Biochemist: The target is the SEA domain of the Caenorhabditis elegans transmembrane cell adhesion receptor mua-3: EVQETPFELRVVTRDQRPLMYSTEFGSQKSPSYVEIVELFEKNMARTFGGTSLAPRYVNTKVDYITHPKTKNSSWDQGLLFKYEVQTTKSQSQPIDECELWKQMQASLDRTNGAIGGGSLRVASDTD

Here is the starting antibody Fv, numbered sequentially along each chain: VH: QVQLVQSGAEVKKPGASVKVSCKAFGYPFTFYYIHWVRQAPGQGLEWVGWIKSGSGKTNYAQKFQGRVTMTRDTSISTAYMELSRLRSDDTAVYYCARNFIRRSGLAIWGQGTMVTVSS VL: DIQMTQSPSSVSASVGDRVTIACRASESIILDLNWYQQRPGKAPQLLIYAASKLQSGVPSRFSGSGSGTDFTLTINSLQPEDFATYYCQQEYSDPWTFGGGTKLEIK

Predicted starting complex, target first:
């Protein structure tokens, strides 16, 4: 049985080049959307594979991408990923959103913002 | 168990101020936004603004700018909303609600605080 | 400000019925749309986020669909506890705005 925990993350560069929101990222059928989502999900699997939660991790699924201005009107750069982290359920050892986020944050700290050490990077100035 | 518990009902005269509290239990307070949403009797929901509990940064709906102040005290895991220069159309139930700083939607709500403004 | 328009404003239905509620945004909000249930005298409760994602603990008879400007909440096989007011809400831009609500009453 699987538990889904929703998160959002602002990704600002790919291969050290700025990402800017455009309508192609709003369409789940566009090649740009499909490509960047697959990359995000692959790199998130790497993130959790290197943590103590790896035995409980199942998958990451992107729900959609939106403009980062939804979180801060001054943010022009980046893509705001809305996604779910899927983990196995355990009533005796529950995993909460704060523990999942702490593991993600620790991984990002070790890679200076690169998700799973890959080409997608979050900004150091996120909340 | 995660919950938000708000201060009790208030009756105020026009021109006064009200300060509503929202105490958080069962979670790390600083990882969340606290939003304030009000509902006049028989009416719909109206967003007032949010505060980031960790940093104290705020964002207010324009119609409340200049009259609302949102603060928090992280040592007691409590958020506050103060609304000044009250008028009769500020009569409403005021809710606090949280969302995780890194997710969508307001999943946890306080029980609401009725503020009545009457002469 | 983005205006959110719900229809109908009220609906009368019986236990077991299927009900749909529409929500329209004045401009595209992509999928930044949430649905809430509010029972009389209670705080709102999140049902659906991201237009179609079911919040944990919410029964599967609730579903959401749509994108851009037009969104729908569907309740299959109504139960007695579903008689409440439902609100859509956009989080695409400040200020966050709610629809006017749809009151679902027992027939």
């Amino acid at each position: 049985e699987v538990q889904e925990t929703p998160f959002e993350l602002r990704v600002v560069t790919r291969d050290q080049r700025p990402l800017m929101y455009s309508t192609e990222f709003g369409s789940q059928k566009s090649p740009s959307y499909v490509e960047i989502v697959e990359l995000f999900e692959k790199n998130m699997a790497r993130t959790f594979g290197g943590t103590s939660l790896a035995p409980r991790y199942v998958n990451t699924k992107v729900d959609y991408i939106t403009h980062p201005k939804t979180k801060n009107s001054s943010w022009d750069q980046g893509l705001l990923f809305k996604y779910e982290v899927q983990t196995t359920k355990s009533q005796s050892q529950p995993i909460d959103e704060c523990e999942l986020w702490k593991q993600m944050q620790a991984s990002l700290d070790r890679t200076n913002g690169a998700i799973g050490g890959g080409s997608l990077r979050v900004a150091s100035d996120t909340d | 168990q995660v919950q938000l518990v708000q201060s009790g009902a208030e009756v105020k005269k026009p021109g006064a101020s009200v300060k509503v509290s929202c105490k958080a239990f069962g979670y790390p307070f600083t990882f969340y936004y606290i939003h304030w949403v009000r509902q006049a009797p028989g009416q719909g929901l109206e967003w007032v603004g949010w505060i980031k509990s960790g940093s104290g940064k705020t964002n207010y709906a324009q119609k409340f700018q200049g009259r609302v102040t949102m603060t928090r005290d992280t040592s007691i895991s409590t958020a506050y909303m103060e609304l000044s220069r009250l008028r009769s159309d500020d009569t409403a139930v005021y809710y606090c609600a949280r969302n995780f700083i890194r997710r969508s939607g307001l999943a946890i709500w306080g029980q609401g605080t009725m503020v009545t403004v009457s002469s | 400000d983005i205006q959110m328009t719900q229809s109908p404003s009220s609906v009368s239905a019986s236990v077991g019925d299927r009900v749909t509620i529409a929500c329209r945004a004045s401009e595209s909000i992509i999928l930044d749309l949430n649905w809430y249930q509010q029972r009389p005298g209670k705080a709102p409760q999140l049902l659906i986020y991201a237009a179609s994602k079911l919040q944990s603990g919410v029964p599967s008879r609730f579903s959401g669909s749509g994108s851009g400007t037009d969104f729908t909440l569907t309740i299959n096989s109504l139960q007695p506890e579903d008689f409440a007011t439902y609100y859509c809400q956009q989080e695409y831009s400040d200020p966050w705005t709610f629809g006017g609500g749809t009151k679902l009453e027992i027939k």

Structural biologist: All the structures and binding effects we discuss are computed, not measured.

Biochemist: What does heavy-chain N99Y do in the first round?

Structural biologist: Predicted affinity decreases. This CDR-H3 asparagine only grazes target K71, and tyrosine finds no lasting partner. The antibody shifts, and heavy-chain R102 loses its contacts with target E8 and W101, so the bulky ring may disturb the loop.

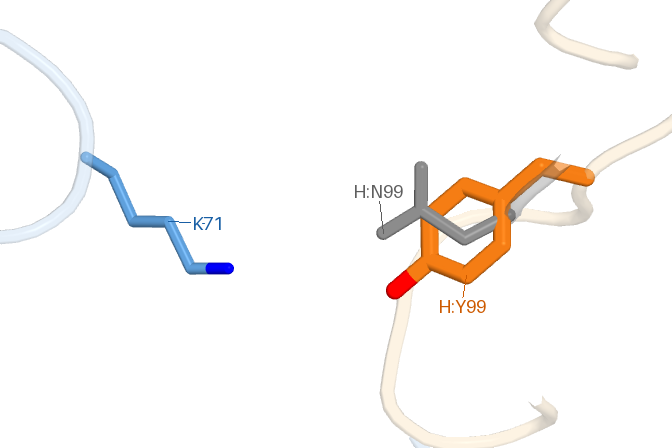
Heavy-chain N99Y near target K71, with the old side chain gray, the new one orange and target residues blue. Throughout, dashed lines are the polar contacts of just the one model drawn; some don't hold up in repeat predictions, and the text doesn't count them.

Biochemist: And light-chain D32I, in CDR-L1?

Structural biologist: Predicted affinity decreases sharply. Aspartate hydrogen-bonds to target Y64 and T66, which an isoleucine side chain cannot do. That is a plausible cause, though the mutant has no reliable modelled placement.

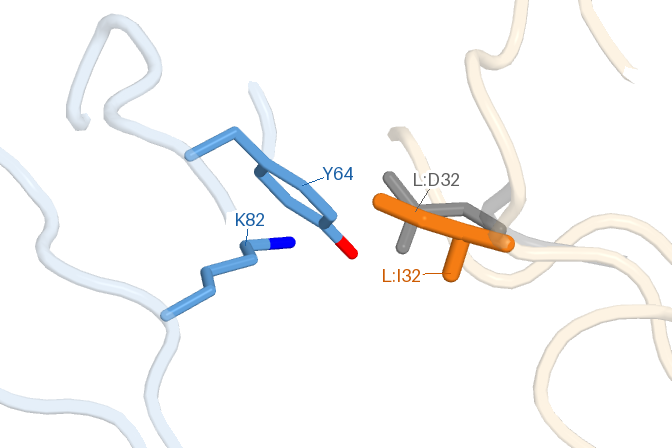
Light-chain D32I with target Y64 and K82, the parent overlaid on the new pose.

Biochemist: What about light-chain K53N, in CDR-L2?

Structural biologist: It brings a large decrease in predicted affinity. Lysine forms a salt bridge with target D63, and the shorter, neutral asparagine cannot. The lost charge may be responsible, but the mutant's contacts are too uncertain to describe.

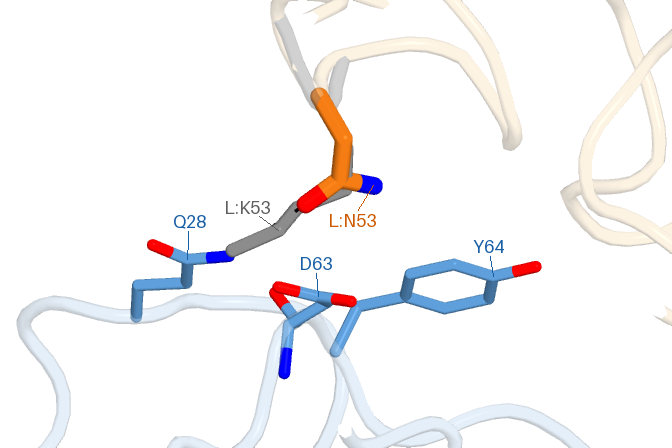
Light-chain K53N with target Q28, D63 and Y64, the parent overlaid on the new pose.

Biochemist: How does light-chain L31R fare?

Structural biologist: Predicted affinity increases, and this becomes the parent. Both CDR-L1 residues rest against target Y64 and hydrogen-bond to it through their backbone. Arginine adds a salt bridge to target D63, which may help, although light-chain K53 loses its own bridge there.

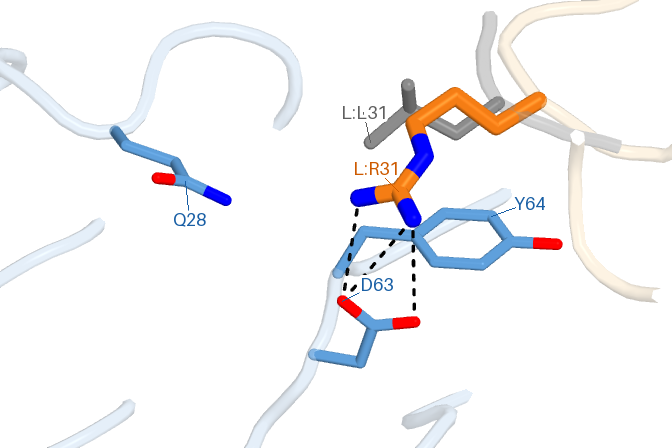
Light-chain L31R beside target Q28, D63 and Y64.

Biochemist: What follows from heavy-chain R103P, in CDR-H3?

Structural biologist: Predicted affinity hardly moves, so the parent stays. Arginine touches target P6 and pairs with E97, while its backbone bonds to K71. Proline instead lies against target E8 and K69, with a backbone bond to K82, apparently an even trade.

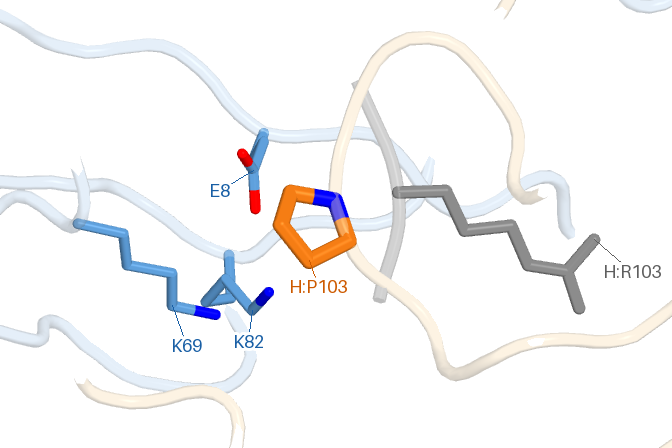
Heavy-chain R103P with target E8, K69 and K82, the parent overlaid on the new pose.

Biochemist: And heavy-chain K52N, in CDR-H2?

Structural biologist: Predicted affinity decreases. Lysine's salt bridge with target D127 gives way to a hydrogen bond. Heavy-chain Y33 and K57 also gain bonds to that aspartate, but these seem not to replace the charge pair.

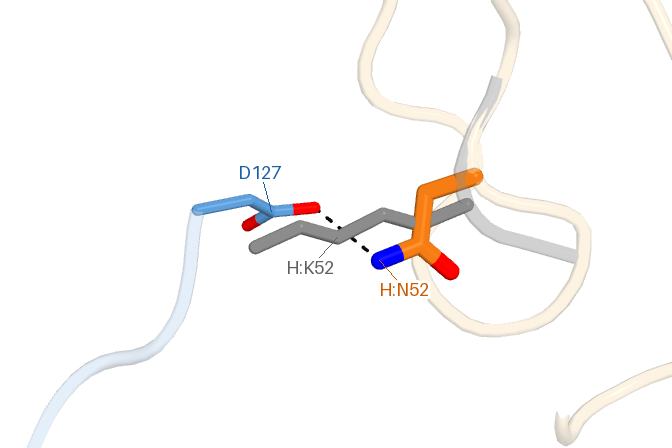
Heavy-chain K52N beside target D127.

Biochemist: What happens with heavy-chain R102P?

Structural biologist: Predicted affinity is about the same, and arginine stays. Proline preserves the backbone-to-backbone hydrogen bond with target E8 and the packing against E8 and W101, suggesting that these matter more here than positive charge.

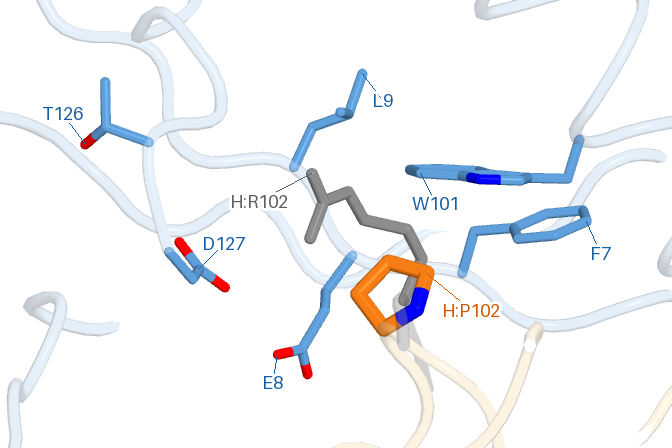
Heavy-chain R102P among target F7, E8, L9, W101, T126 and D127.

Biochemist: And heavy-chain R103G?

Structural biologist: Predicted affinity increases, giving a new parent. Glycine only brushes the target and gives up arginine's salt bridge to E97, so its own contacts don't explain the gain. Elsewhere, light-chain Y49 gains contacts with target E84 and light-chain K53 pairs with target E4, while light-chain R31 loses its bridge to target D63. Removing the side chain may let the interface settle differently.

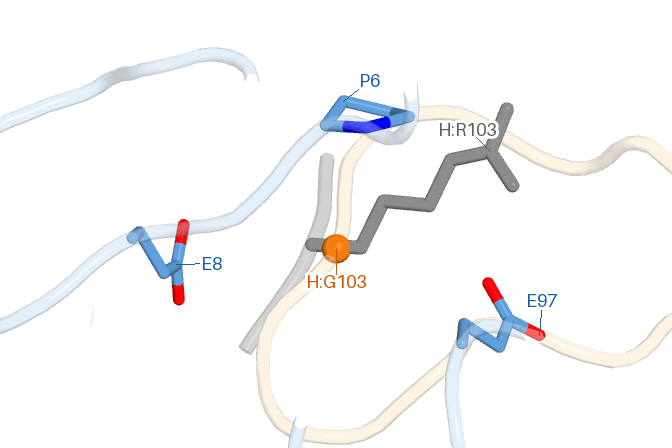
Heavy-chain R103G near target P6, E8 and E97.

Biochemist: What does heavy-chain A107D do, further along CDR-H3?

Structural biologist: It leaves predicted affinity essentially unchanged and is not kept. Alanine has no persistent target contact. Aspartate sits near the like-charged target E97, which loses its salt bridge with heavy-chain R98. New contacts from CDR-H2 may offset that.

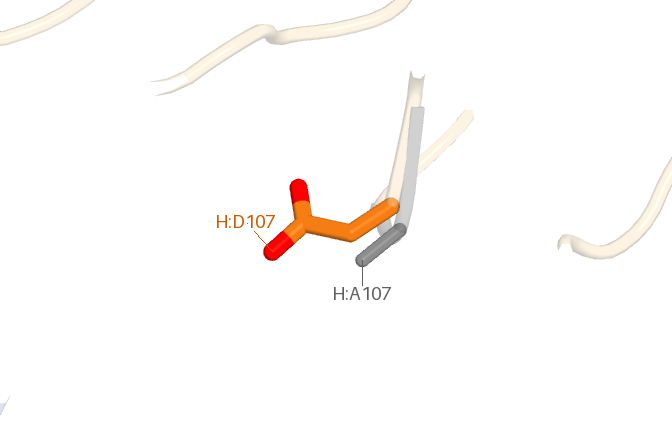
Heavy-chain A107D, with no target residue close enough to draw.

Biochemist: What if light-chain R31L restores the leucine?

Structural biologist: Predicted affinity holds roughly steady, and the parent keeps arginine. Leucine retains the contacts with target Y64 but lacks the hydrogen bond to the D63 backbone. Arginine has no salt bridge in this parent, which may be why its earlier advantage fades.

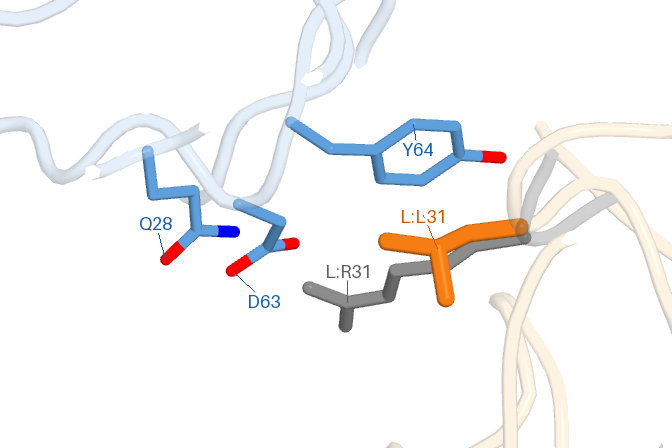
Light-chain R31L beside target Q28, D63 and Y64.

Biochemist: And next door, light-chain I30N?

Structural biologist: Predicted affinity decreases steeply. Isoleucine nestles against target Y21, Y64 and T66. Asparagine still touches Y64 and hydrogen-bonds to T66, but loses Y21, and the antibody shifts. This aromatic patch appears to prefer a hydrophobic partner.

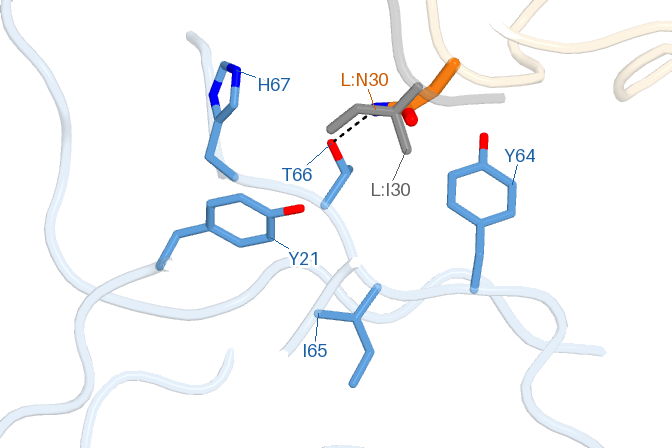
Light-chain I30N among target Y21, Y64, I65, T66 and H67.

Biochemist: How does the round with heavy-chain G105I go?

Structural biologist: Predicted affinity increases, and the mutation joins the parent. Glycine makes no stable contact, and isoleucine only skims target P6. The heavy-chain G103 backbone gains a hydrogen bond to target K71, so the benefit may come indirectly, from a branched residue shaping CDR-H3.

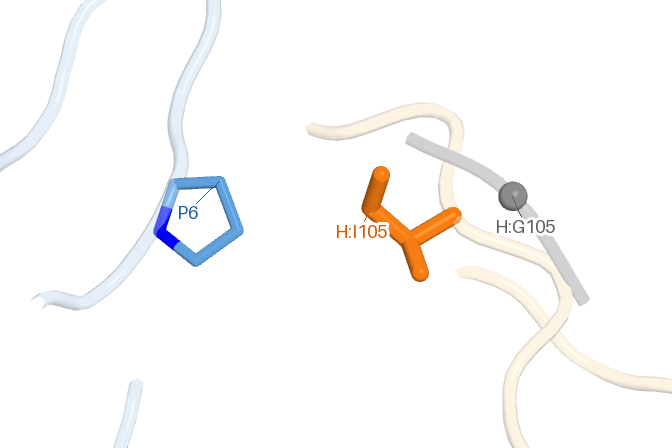
Heavy-chain G105I near target P6.

Biochemist: What about light-chain R31K?

Structural biologist: There is a decrease in predicted affinity. Lysine keeps the charge and the target Y64 contacts but misses the D63 backbone. Leucine misses it too without penalty, so the cause may lie elsewhere, perhaps in heavy-chain F100 parting from target F7 and E97.

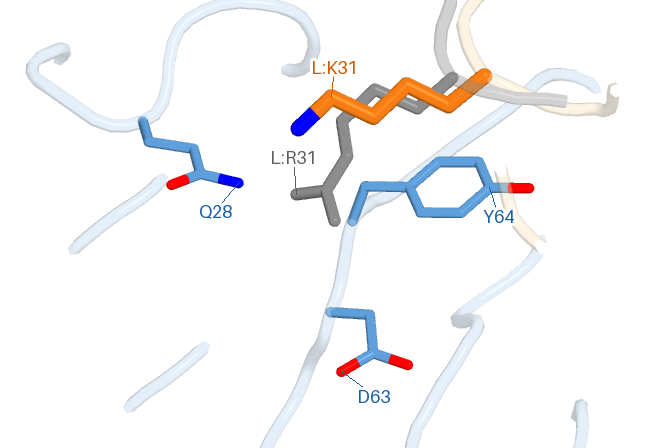
Light-chain R31K beside target Q28, D63 and Y64.

Biochemist: And heavy-chain R102M?

Structural biologist: Predicted affinity decreases. Methionine still meets target W101, but the hydrogen bonds to T126 and the E8 backbone disappear, and heavy-chain F100 loses much of its packing. Since the tolerated proline keeps the bond to target E8, backbone positioning may be the difference.

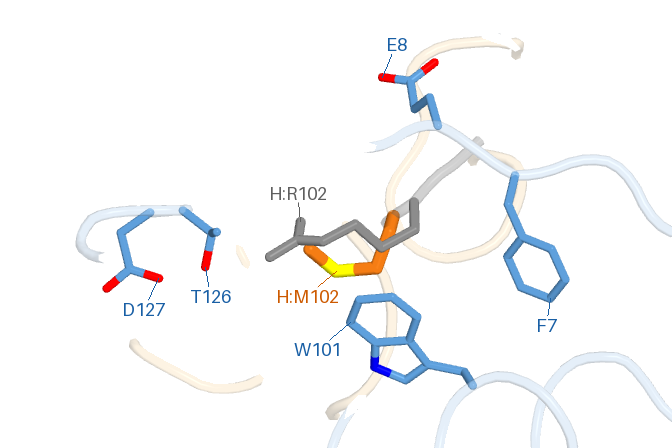
Heavy-chain R102M among target F7, E8, W101, T126 and D127.

Biochemist: What comes of heavy-chain F100I?

Structural biologist: It decreases predicted affinity. The phenylalanine ring sits against target F7, E97, C98 and W101, whereas isoleucine contacts P6 instead. Hydrophobicity alone seems insufficient, and the site probably suits a broad, flat ring.

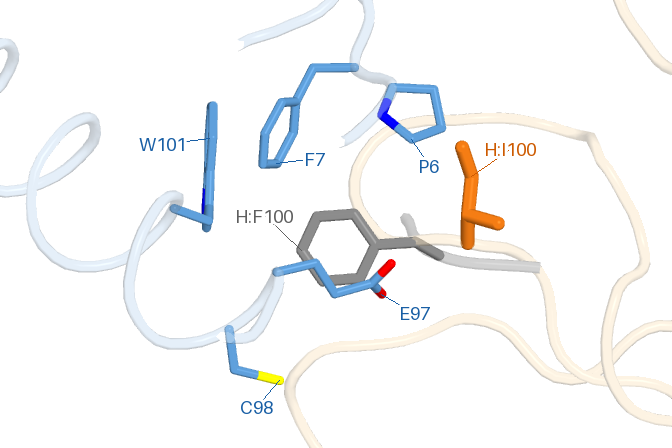
Heavy-chain F100I among target P6, F7, E97, C98 and W101.

Biochemist: And the framework mutation, light-chain Y49I?

Structural biologist: Little changes in predicted affinity, so tyrosine remains. It lies against target P6 and E84 and hydrogen-bonds to the latter, while isoleucine scarcely reaches P6. New CDR-H2 contacts with target D127 may compensate.

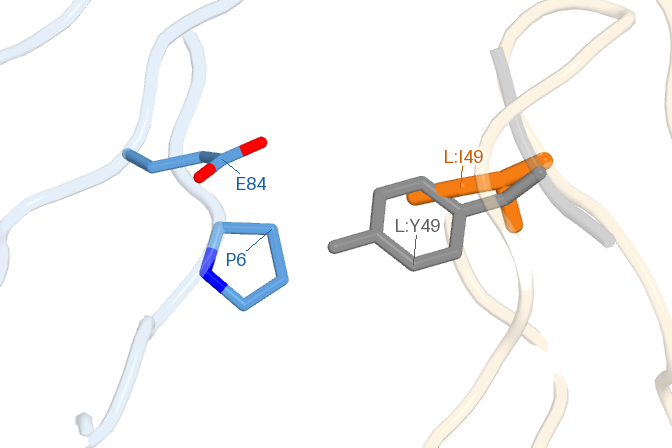
Light-chain Y49I near target P6 and E84.

Biochemist: What does light-chain R31Y do?

Structural biologist: Predicted affinity decreases greatly. Tyrosine keeps the target Y64 contacts and drops the bond to D63, much as leucine does. Here, though, the antibody shifts, and heavy-chain F31 and F100 lose packing contacts. The ring may be hard to fit without moving the whole Fv.

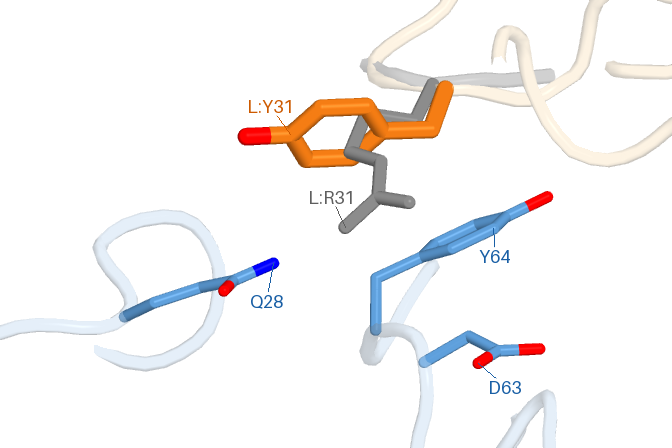
Light-chain R31Y beside target Q28, D63 and Y64.

Biochemist: And heavy-chain G103A?

Structural biologist: Predicted affinity stays about level, and glycine is retained. Alanine loses the backbone bond to target K71 and only lightly touches P6, F7 and E8. Heavy-chain S104 trades its bond to target K82 for bonds to E8 and K71, possibly balancing the loss.

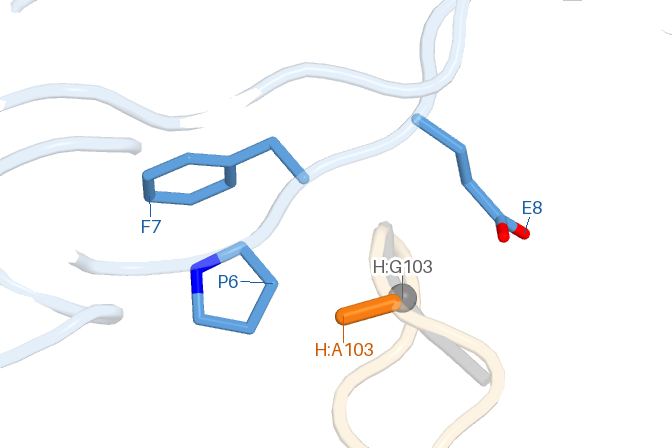
Heavy-chain G103A near target P6, F7 and E8.

Biochemist: Which design ranks highest overall?

Structural biologist: The one carrying light-chain L31R with heavy-chain R103G and G105I. Its predicted affinity is far above that of the start, and its interface is modelled with confidence.

Its sequence is: VH: QVQLVQSGAEVKKPGASVKVSCKAFGYPFTFYYIHWVRQAPGQGLEWVGWIKSGSGKTNYAQKFQGRVTMTRDTSISTAYMELSRLRSDDTAVYYCARNFIRGSILAIWGQGTMVTVSS VL: DIQMTQSPSSVSASVGDRVTIACRASESIIRDLNWYQQRPGKAPQLLIYAASKLQSGVPSRFSGSGSGTDFTLTINSLQPEDFATYYCQQEYSDPWTFGGGTKLEIK

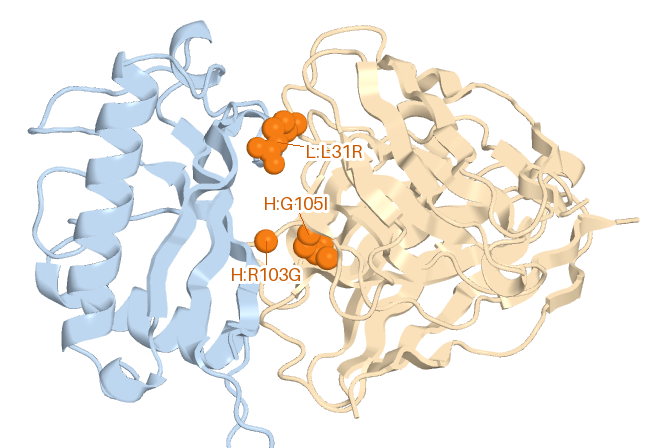
The final complex, with the target pale blue, the antibody pale orange and side chains that differ from the start as orange spheres.

Biochemist: So what does this target want from a binder?

Structural biologist: The predictions favor two packed patches supported by charge pairs. One uses an aromatic ring, heavy-chain F100, against target F7, E97, C98 and W101. The other sets hydrophobic light-chain I30 and hydrogen-bonding light-chain D32 against target Y64 and T66. Positive side chains suit the target's aspartates, with heavy-chain K52 facing D127 and light-chain K53 facing D63.

In CDR-H3, they favor a residue at heavy-chain 102 that keeps the backbone bond to target E8, along with glycine or alanine at heavy-chain 103 and isoleucine at 105. Light-chain 31 does best with arginine, although leucine is comparable once heavy-chain 103 is glycine.

They argue against lysine or tyrosine at light-chain 31, tyrosine at heavy-chain 99 and methionine at heavy-chain 102, as well as neutralizing either of those two lysines, making light-chain 30 polar or making light-chain 32 hydrophobic.